Interviewer: What is the target?

Designer: Holo-[acyl-carrier-protein] synthase from Entomoplasmatales, possibly just one domain of it. The binder is a nanobody.

Interviewer: The target's sequence is: MNPRVGIDILEISRLDLKPVFLERILTLHELEEYQKFEDLGRKKEFCAGRWAAKEAIYKVLDEKERLPFSQLEIGYRNDRPIILTSPFESIAISISHEKHYSVAIALRWQ

The starting nanobody is: QVQLQESGGGLVQPGGSLRLSCAASGTTSIGFAMGWYRQAPGKERELVASINSEDITSYAESVEGRFTISRDNVKNTLYLQMNSLKPEDTAMYYCRDLVSNSWGQGTQVTVSS

Folding the sequences together gives this model.
């Protein structure tokens, strides 16, 4: 039995937070959370983490399973990131930030 | 810069209906993610309904089935149709562009016998 693993890393400073980009990457709920931050650096960090996580998730999905990023919602339970979008709740994810980078990993058992 | 102007509020009896409008002007259209919020006296502002660029909608449980968010891109106007109004719907209602984080000034809705 071989698990599927996806990883992605993003440089936070290179994000351009234009409306079209935000609409493409974030769900409505995630956009509400994004707007609670006043600091631009925290906004970029939030968006980079979500983007890296969704890229990592895509790498463990079959092509036919892939949803637009704006419909693939990530939340938190017990201080851990989880996928809220059915039927992908069992895919494990982790997100980490450094000063300049966000990295995320997705793990799927078949 | 987006400027948002709400209208359509007023006094209505329980069970009645109102349609709120939010006219958008400036460099941004209502074609991005938009929302209606409300704030009752002494309470925090809460999301009532939202709509994204693909017309996917979301509603608070307290209004689902009674309120409908929509927009008219030609008129650059966002709407909230409020049916079966209850006294607990009494609040100042605000329009918001969720992408630019712009707010309107609000329109008062009062539901009382």
């Amino acid at each position: 039995m071989n698990p599927r693993v996806g990883i992605d890393i993003l440089e936070i400073s290179r994000l351009d937070l234009k409306p079209v980009f935000l609409e493409r990457i974030l769900t409505l709920h995630e956009l509400e959370e994004y707007q609670k931050f006043e600091d631009l650096g925290r906004k970029k960090e939030f968006c980079a983490g979500r983007w890296a996580a969704k890229e990592a998730i895509y790498k463990v999905l079959d092509e036919k399973e892939r949803l637009p990023f704006s419909q693939l919602e990530i939340g938190y339970r017990n201080d851990r990131p989880i996928i809220l979008t059915s039927p992908f709740e069992s895919i494990a994810i982790s997100i980490s930030h450094e000063k300049h980078y966000s990295v995320a990993i997705a793990l799927r058992w078949q | 810069q987006v400027q948002l102007q709400e209208s359509g509020g007023g006094l209505v009896q329980p069970g009645g209906s109102l349609r709120l409008s939010c006219a958008a002007s400036g460099t941004t259209s209502i074609g991005f993610a938009m929302g209606w919020y409300r704030q009752a006296p002494g309470k925090e502002r809460e999301l009532v309904a939202s709509i994204n660029s693909e017309d996917i909608t979301s509603y608070a449980e307290s209004v689902e089935g009674r309120f409908t968010i929509s927009r008219d891109n030609v008129k650059n106007t966002l709407y909230l149709q409020m049916n079966s109004l209850k006294p607990e719907d009494t609040a100042m209602y605000y329009c918001r562009d969720l992408v630019s984080n712009s707010w309107g000034q609000g329109t008062q809705v009062t539901v009382s016998s």

Where do they meet?

Designer: On a helical patch of the target, with nonpolar Pro19, Val20 and Leu28, acidic Glu23 and Glu32, and polar Gln35. Every structure and binding effect here is computed, not measured. Numbering runs sequentially along each chain, without an antibody scheme. Each candidate changes the nanobody and is compared with the working design, the best so far.

Interviewer: Would Ser53 to Tyr with Val99 to Tyr disrupt binding?

Designer: Yes, predicted binding is badly disrupted. Ser53 in CDR2 hydrogen-bonds to the target's Glu23 through side chain and backbone. Val99 in CDR3 rests against the target's Pro19 and Glu23, its backbone bonding to Gln35. The candidate cannot be placed reliably. Either ring could be too bulky.

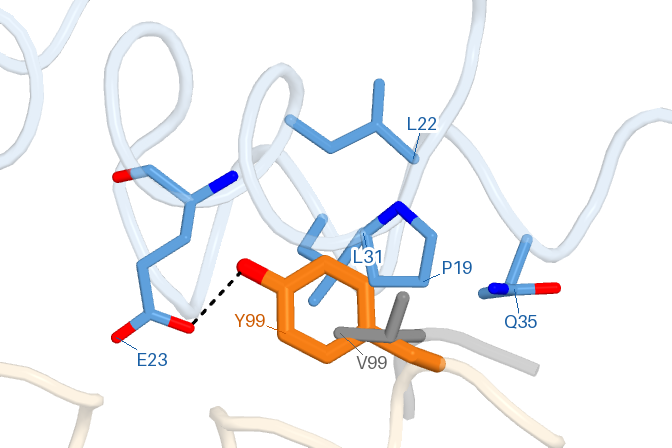
Val99 to Tyr near the target's Pro19, Glu23 and Gln35, with the old side chain gray, the new one orange and target residues blue. Dashes in these pictures mark polar contacts in a single prediction; only those that persist from model to model count as bonds in the text.

Interviewer: Is Asn52 to Leu with Leu98 to Ala expected to bind less well?

Designer: Yes, much weaker binding is predicted. Asn52 in CDR2 lies against the target's Leu28, while Leu98 in CDR3 meets Glu32 and makes a backbone hydrogen bond to Gln35. No dependable arrangement emerges afterward. Alanine may leave a gap, but the changes cannot be separated.

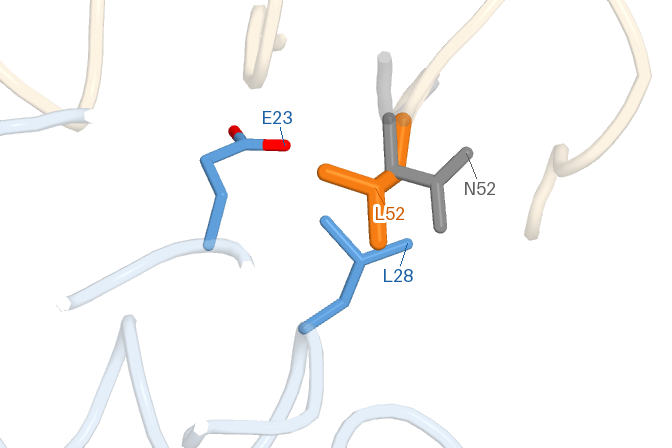
Asn52 to Leu, overlaid on the earlier design's pose, near the target's Glu23 and Leu28.

Interviewer: Is the Arg96 to Gln candidate a stronger or weaker binder?

Designer: Far weaker, by prediction. Arg96 in CDR3 only grazes the target's Gln35, yet with glutamine the docking becomes uncertain. Its positive charge may matter beside this acidic patch.

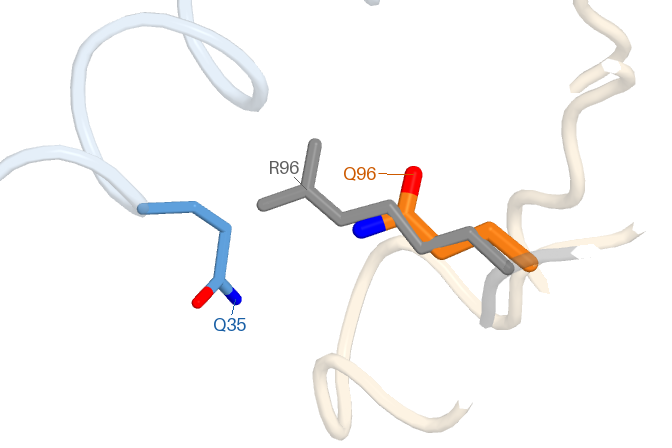
Arg96 to Gln near the target's Gln35.

Interviewer: Does Ile51 to Gly improve binding?

Designer: Yes, predicted binding improves greatly, and this becomes the working design. Either residue at this CDR2 position merely brushes the target's Leu28. Asn52 even loses its contact with Leu28, and Val99 its contact with Glu23, so contacts don't explain the gain. Perhaps glycine's small size or flexibility lets the loop settle better.

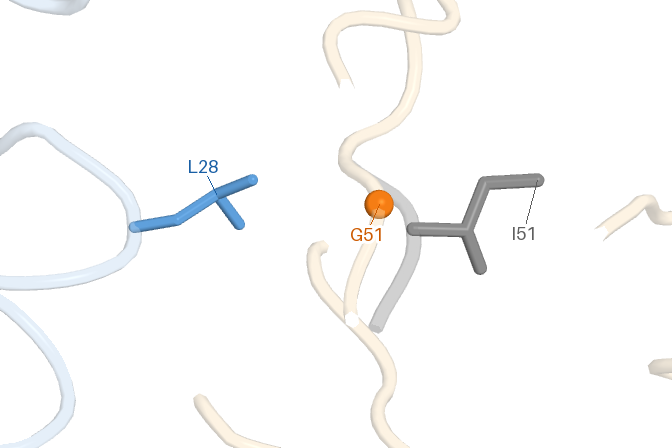
Ile51 to Gly near the target's Leu28.

Interviewer: Would Ser53 to Leu disrupt binding?

Designer: Yes, modelled binding weakens. Leucine has no hydroxyl, and the position's hydrogen bonds to the target's Glu23 disappear. In CDR1, Ala33 loses its backbone bond to Glu23, and Phe32 leaves the target's Pro19 and Val20. New contacts, from Ser50 to the target's Glu32 and Val99 to its Leu31, apparently don't compensate.

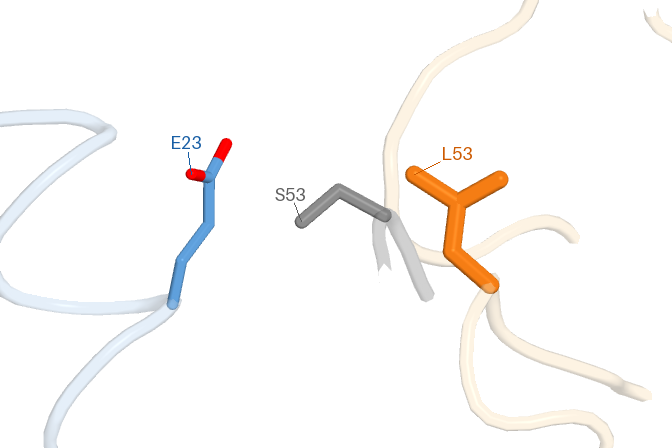
Ser53 to Leu near the target's Glu23.

Interviewer: Would one expect Ile56 to Val to bind less well?

Designer: No, comparable binding is expected. Both branched side chains in CDR2 lean on Gln71 in a target loop, so isoleucine's extra carbon seems dispensable. The working design keeps Ile56.

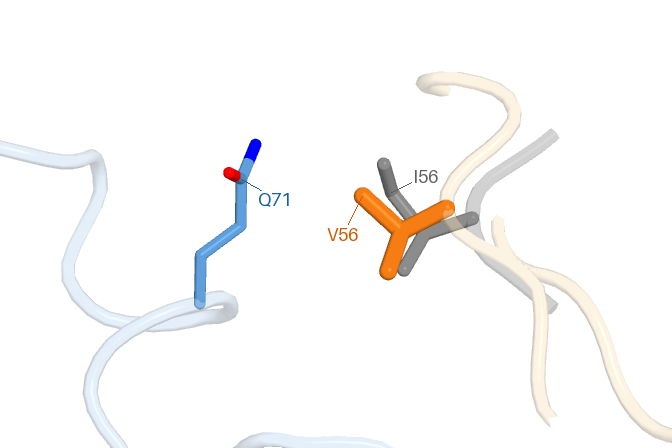
Ile56 to Val near the target's Gln71.

Interviewer: Is the Gly31 to Ser candidate stronger or weaker?

Designer: Neither, it is predicted to be about on par. This CDR1 position only skims the target's Glu23 either way, and the hydroxyl adds no bond to the target. Gly31 stays.

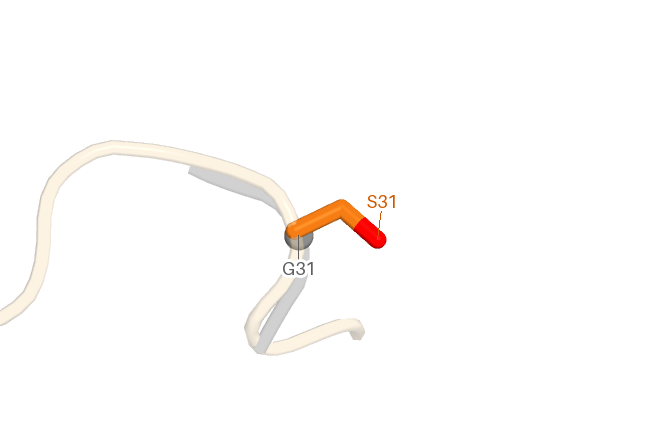
Gly31 to Ser, with no target residue close enough to be drawn.

Interviewer: Does Asp55 to Gly with Leu98 to Ile improve binding?

Designer: Yes, predicted binding improves, and both are carried forward. Position 55 in CDR2 has no lasting target contact before or after. Ile98 keeps the backbone bond to the target's Gln35 and adds nonpolar contact with its Leu31. Arg96 gains a salt bridge to the target's Glu32, framework Tyr37 settles against that glutamate, and Glu54 hydrogen-bonds to the target's Ser70. Isoleucine's shape or the loss of a negative charge could be responsible.

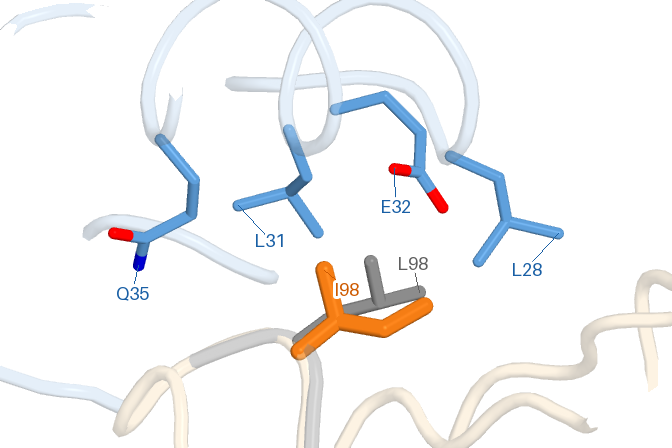
Leu98 to Ile near the target's Leu28, Leu31, Glu32 and Gln35.

Interviewer: Would Gly51 to Ile with Val99 to Tyr disrupt binding?

Designer: Yes, severely, in the prediction. Tyr99 keeps valine's contacts with the target's Pro19 and Gln35 and reaches Leu22. But Ile51 lacks glycine's faint touch on Leu28, and Glu54 loses its bond to Ser70. Undoing the earlier glycine change may be enough to explain this, so tyrosine's role is unclear.

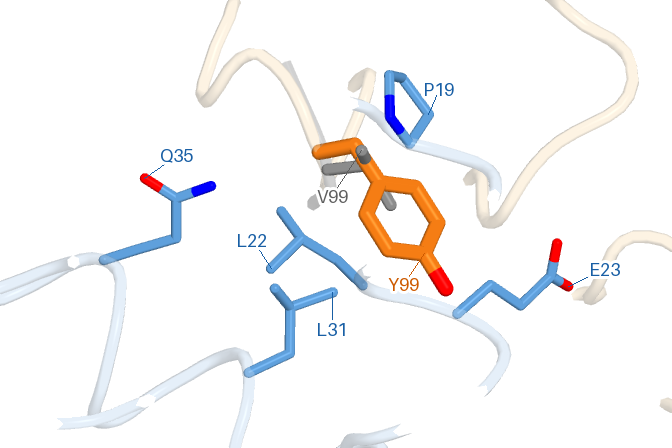
Val99 to Tyr near the target's Pro19, Leu22 and Gln35.

Interviewer: Is the Asn101 to Thr candidate expected to bind less well?

Designer: Yes, much weaker binding is predicted. Asn101 in CDR3 lies against the target's Gln35, and threonine loses that contact, although framework Leu47 gains one with Glu32. Asparagine's amide may reach where the branched threonine cannot.

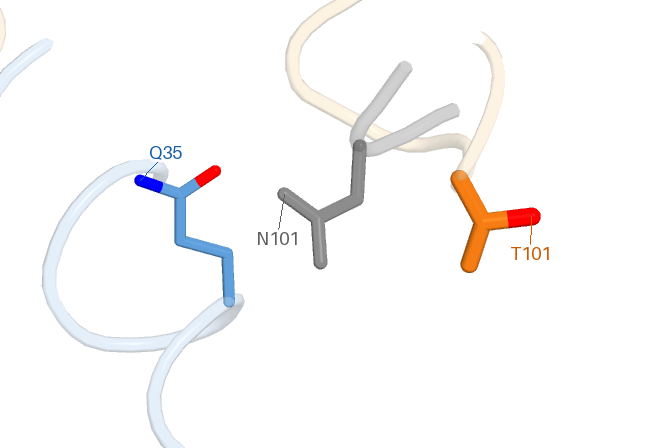
Asn101 to Thr near the target's Gln35.

Interviewer: Is the Ile98 to Gln candidate stronger or weaker?

Designer: Far weaker, as computed. Glutamine retains the contacts with the target's Leu31 and Gln35 and adds a hydrogen bond to Glu32, while Ser58 gains one to the target's His29. The contacts alone don't explain the drop. Possibly burying an amide beside Leu31 costs more than those bonds repay.

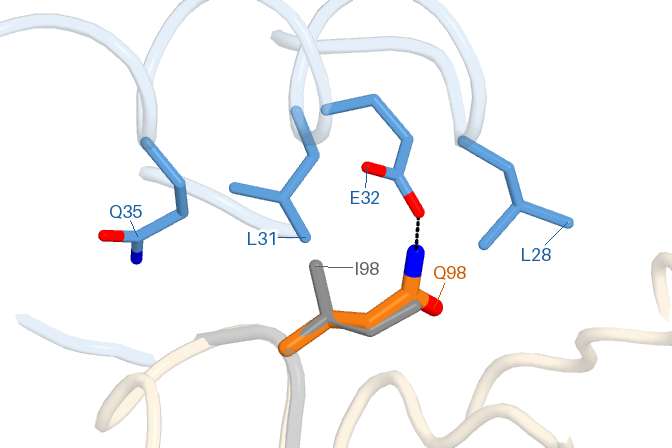
Ile98 to Gln near the target's Leu31, Glu32 and Gln35.

Interviewer: Does Phe32 to Leu with Gly51 to Pro improve binding?

Designer: No, it makes predicted binding far worse. Phe32 spans the target's Pro19, Val20 and Glu23, and Gly51 just reaches Leu28. The candidate has no trustworthy placement. Leucine offers less surface than the ring and proline stiffens the backbone, so either might be the cause.

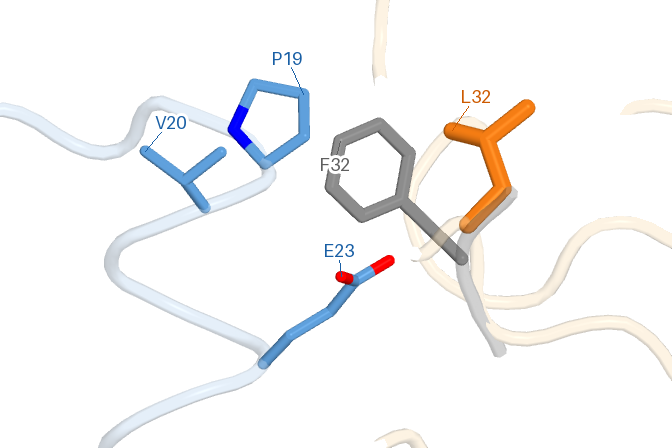
Phe32 to Leu near the target's Pro19, Val20 and Glu23.

Interviewer: Would Phe32 to Ile with Ile56 to Phe disrupt binding?

Designer: Yes, a large loss is predicted. Ile32 still meets the target's Glu23 but gives up Pro19 and Val20, and Ala33 loses its backbone bond to Glu23. Phe56 keeps isoleucine's contact with the target's Gln71. That points toward the missing ring in CDR1, though neither change is isolated.

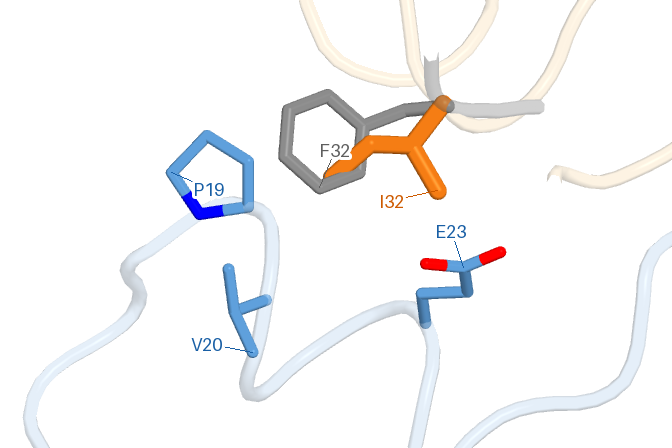
Phe32 to Ile near the target's Pro19, Val20 and Glu23.

Interviewer: Would one expect Gly51 to Phe to bind less well?

Designer: Yes, much weaker binding is expected. Glycine hardly meets the target's Leu28, and with phenylalanine the complex cannot be modelled reliably. Together with the isoleucine results, this suggests the loop needs room or flexibility here.

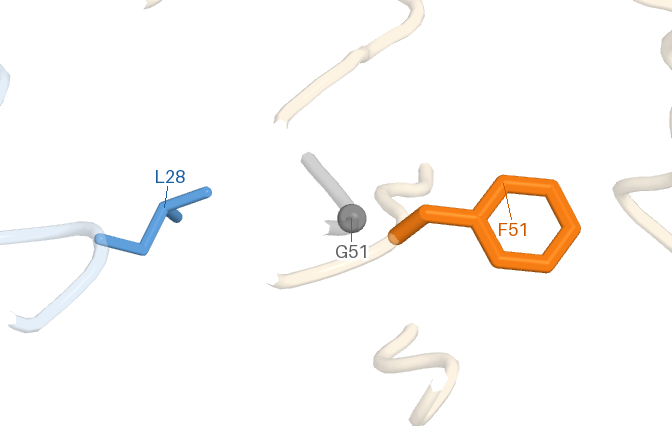
Gly51 to Phe near the target's Leu28.

Interviewer: Is the candidate with Ser58 to Arg and Val99 to Ile stronger or weaker?

Designer: Stronger, by prediction, and both enter the working design. Ser58 in CDR2 only brushed the target's Leu28, whereas the long arginine lies against His29. Ile99 keeps valine's Pro19 contact and backbone bond to Gln35, and extends to the target's Leu22 and Leu31. It plausibly fills that nonpolar patch better, but either change could supply the gain.

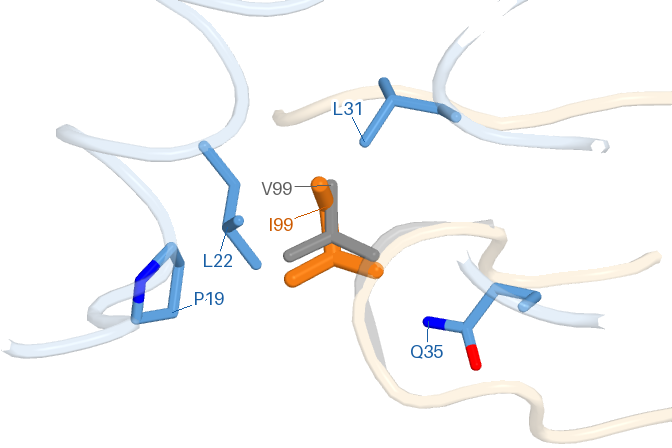
Val99 to Ile near the target's Pro19, Leu22, Leu31 and Gln35.

Interviewer: Does Ser50 to Leu improve binding?

Designer: No, it makes modelled binding worse. Ser50 in CDR2 sits against the target's Leu28. Leucine keeps that contact and also reaches Glu32. A greasy side chain may crowd that carboxylate, which already has polar partners.

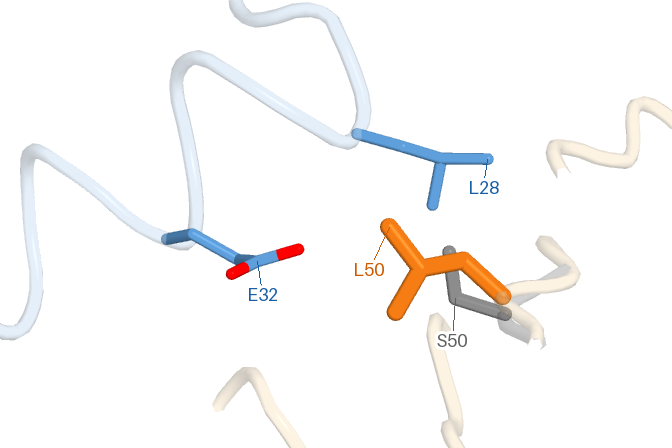
Ser50 to Leu near the target's Leu28 and Glu32.

Interviewer: Would Gly31 to Lys with Glu54 to Asp disrupt binding?

Designer: No, predicted binding looks undisturbed. Neither Gly31 nor Glu54 holds a persistent target contact in the current working design. Lysine makes none either, and aspartate only grazes the target's Ser70. Both positions seem peripheral, and neither change is kept.

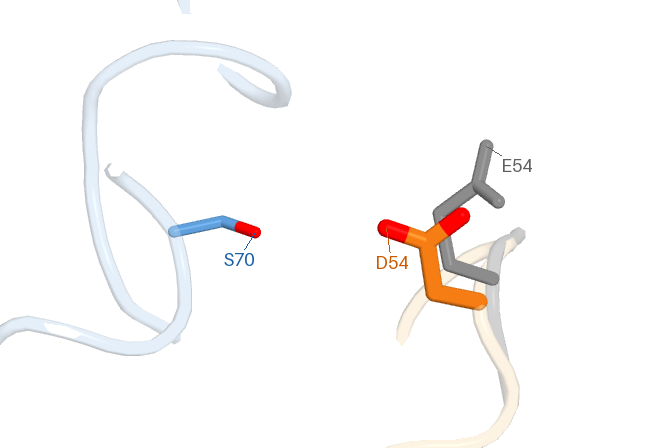
Glu54 to Asp near the target's Ser70.

Interviewer: Is Ser50 to Ile with Ile99 to Leu expected to bind less well?

Designer: Yes, far weaker binding is predicted. Ile50 meets the target's Leu28 as serine did. Leu99 retains the target's Pro19, Leu22 and Gln35 but loses Leu31. The target's Glu32 also loses its salt bridge with Arg96 and its close fit against Tyr37. Bulk at 50 or different branching at 99 could shift the interface.

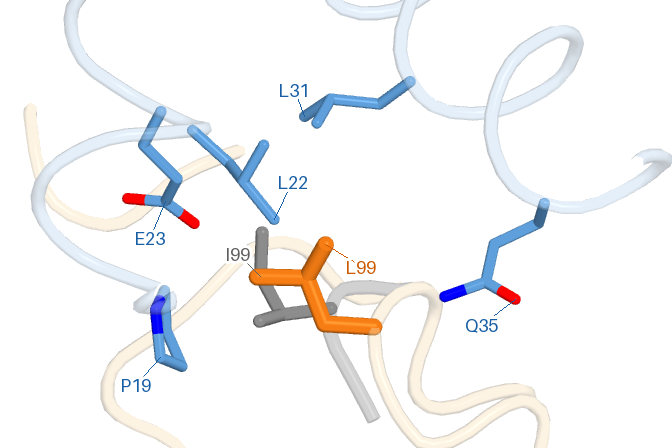
Ile99 to Leu near the target's Pro19, Leu22, Leu31 and Gln35.

Interviewer: Which design comes out best overall?

Designer: The one combining Ile51 to Gly, Asp55 to Gly, Ser58 to Arg, Leu98 to Ile and Val99 to Ile. It has a confidently modelled interface and is predicted to bind far better than the start.

Its sequence is: QVQLQESGGGLVQPGGSLRLSCAASGTTSIGFAMGWYRQAPGKERELVASGNSEGITRYAESVEGRFTISRDNVKNTLYLQMNSLKPEDTAMYYCRDIISNSWGQGTQVTVSS

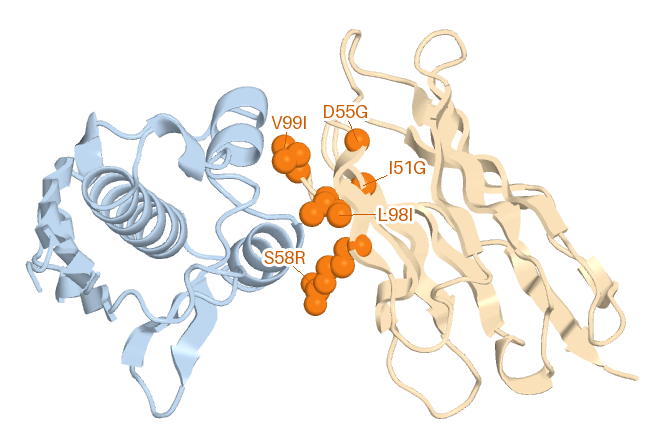
The whole final complex, with the target pale blue, the binder pale orange and side chains that differ from the start as orange spheres.

Interviewer: What does this target want from a binder?

Designer: The predictions favor nonpolar cover for its nonpolar patches: the Phe32 ring over the target's Pro19 and Val20, and branched Ile98 and Ile99 against its Leu31, with Ile99 also reaching Pro19 and Leu22. They favor polar partners for its acids: Ser53 and the Ala33 backbone for Glu23, and Tyr37 and positively charged Arg96 for Glu32. The target's Gln35 takes backbone hydrogen bonds from positions 98 and 99, with Asn101 alongside.

In CDR2, they favor small Ser50 and glycine at 51. Gly55 and Arg58 are supported only as parts of paired changes. Positions 31 and 54 look tolerant, and 56 accepts isoleucine or valine.

They argue against bulk at 50, 51 or 53, glutamine at 96 or 98, threonine at 101 and, less certainly, giving up the ring at 32. Extra contacts alone are a poor guide, since several candidates gain them and are still predicted to bind less well.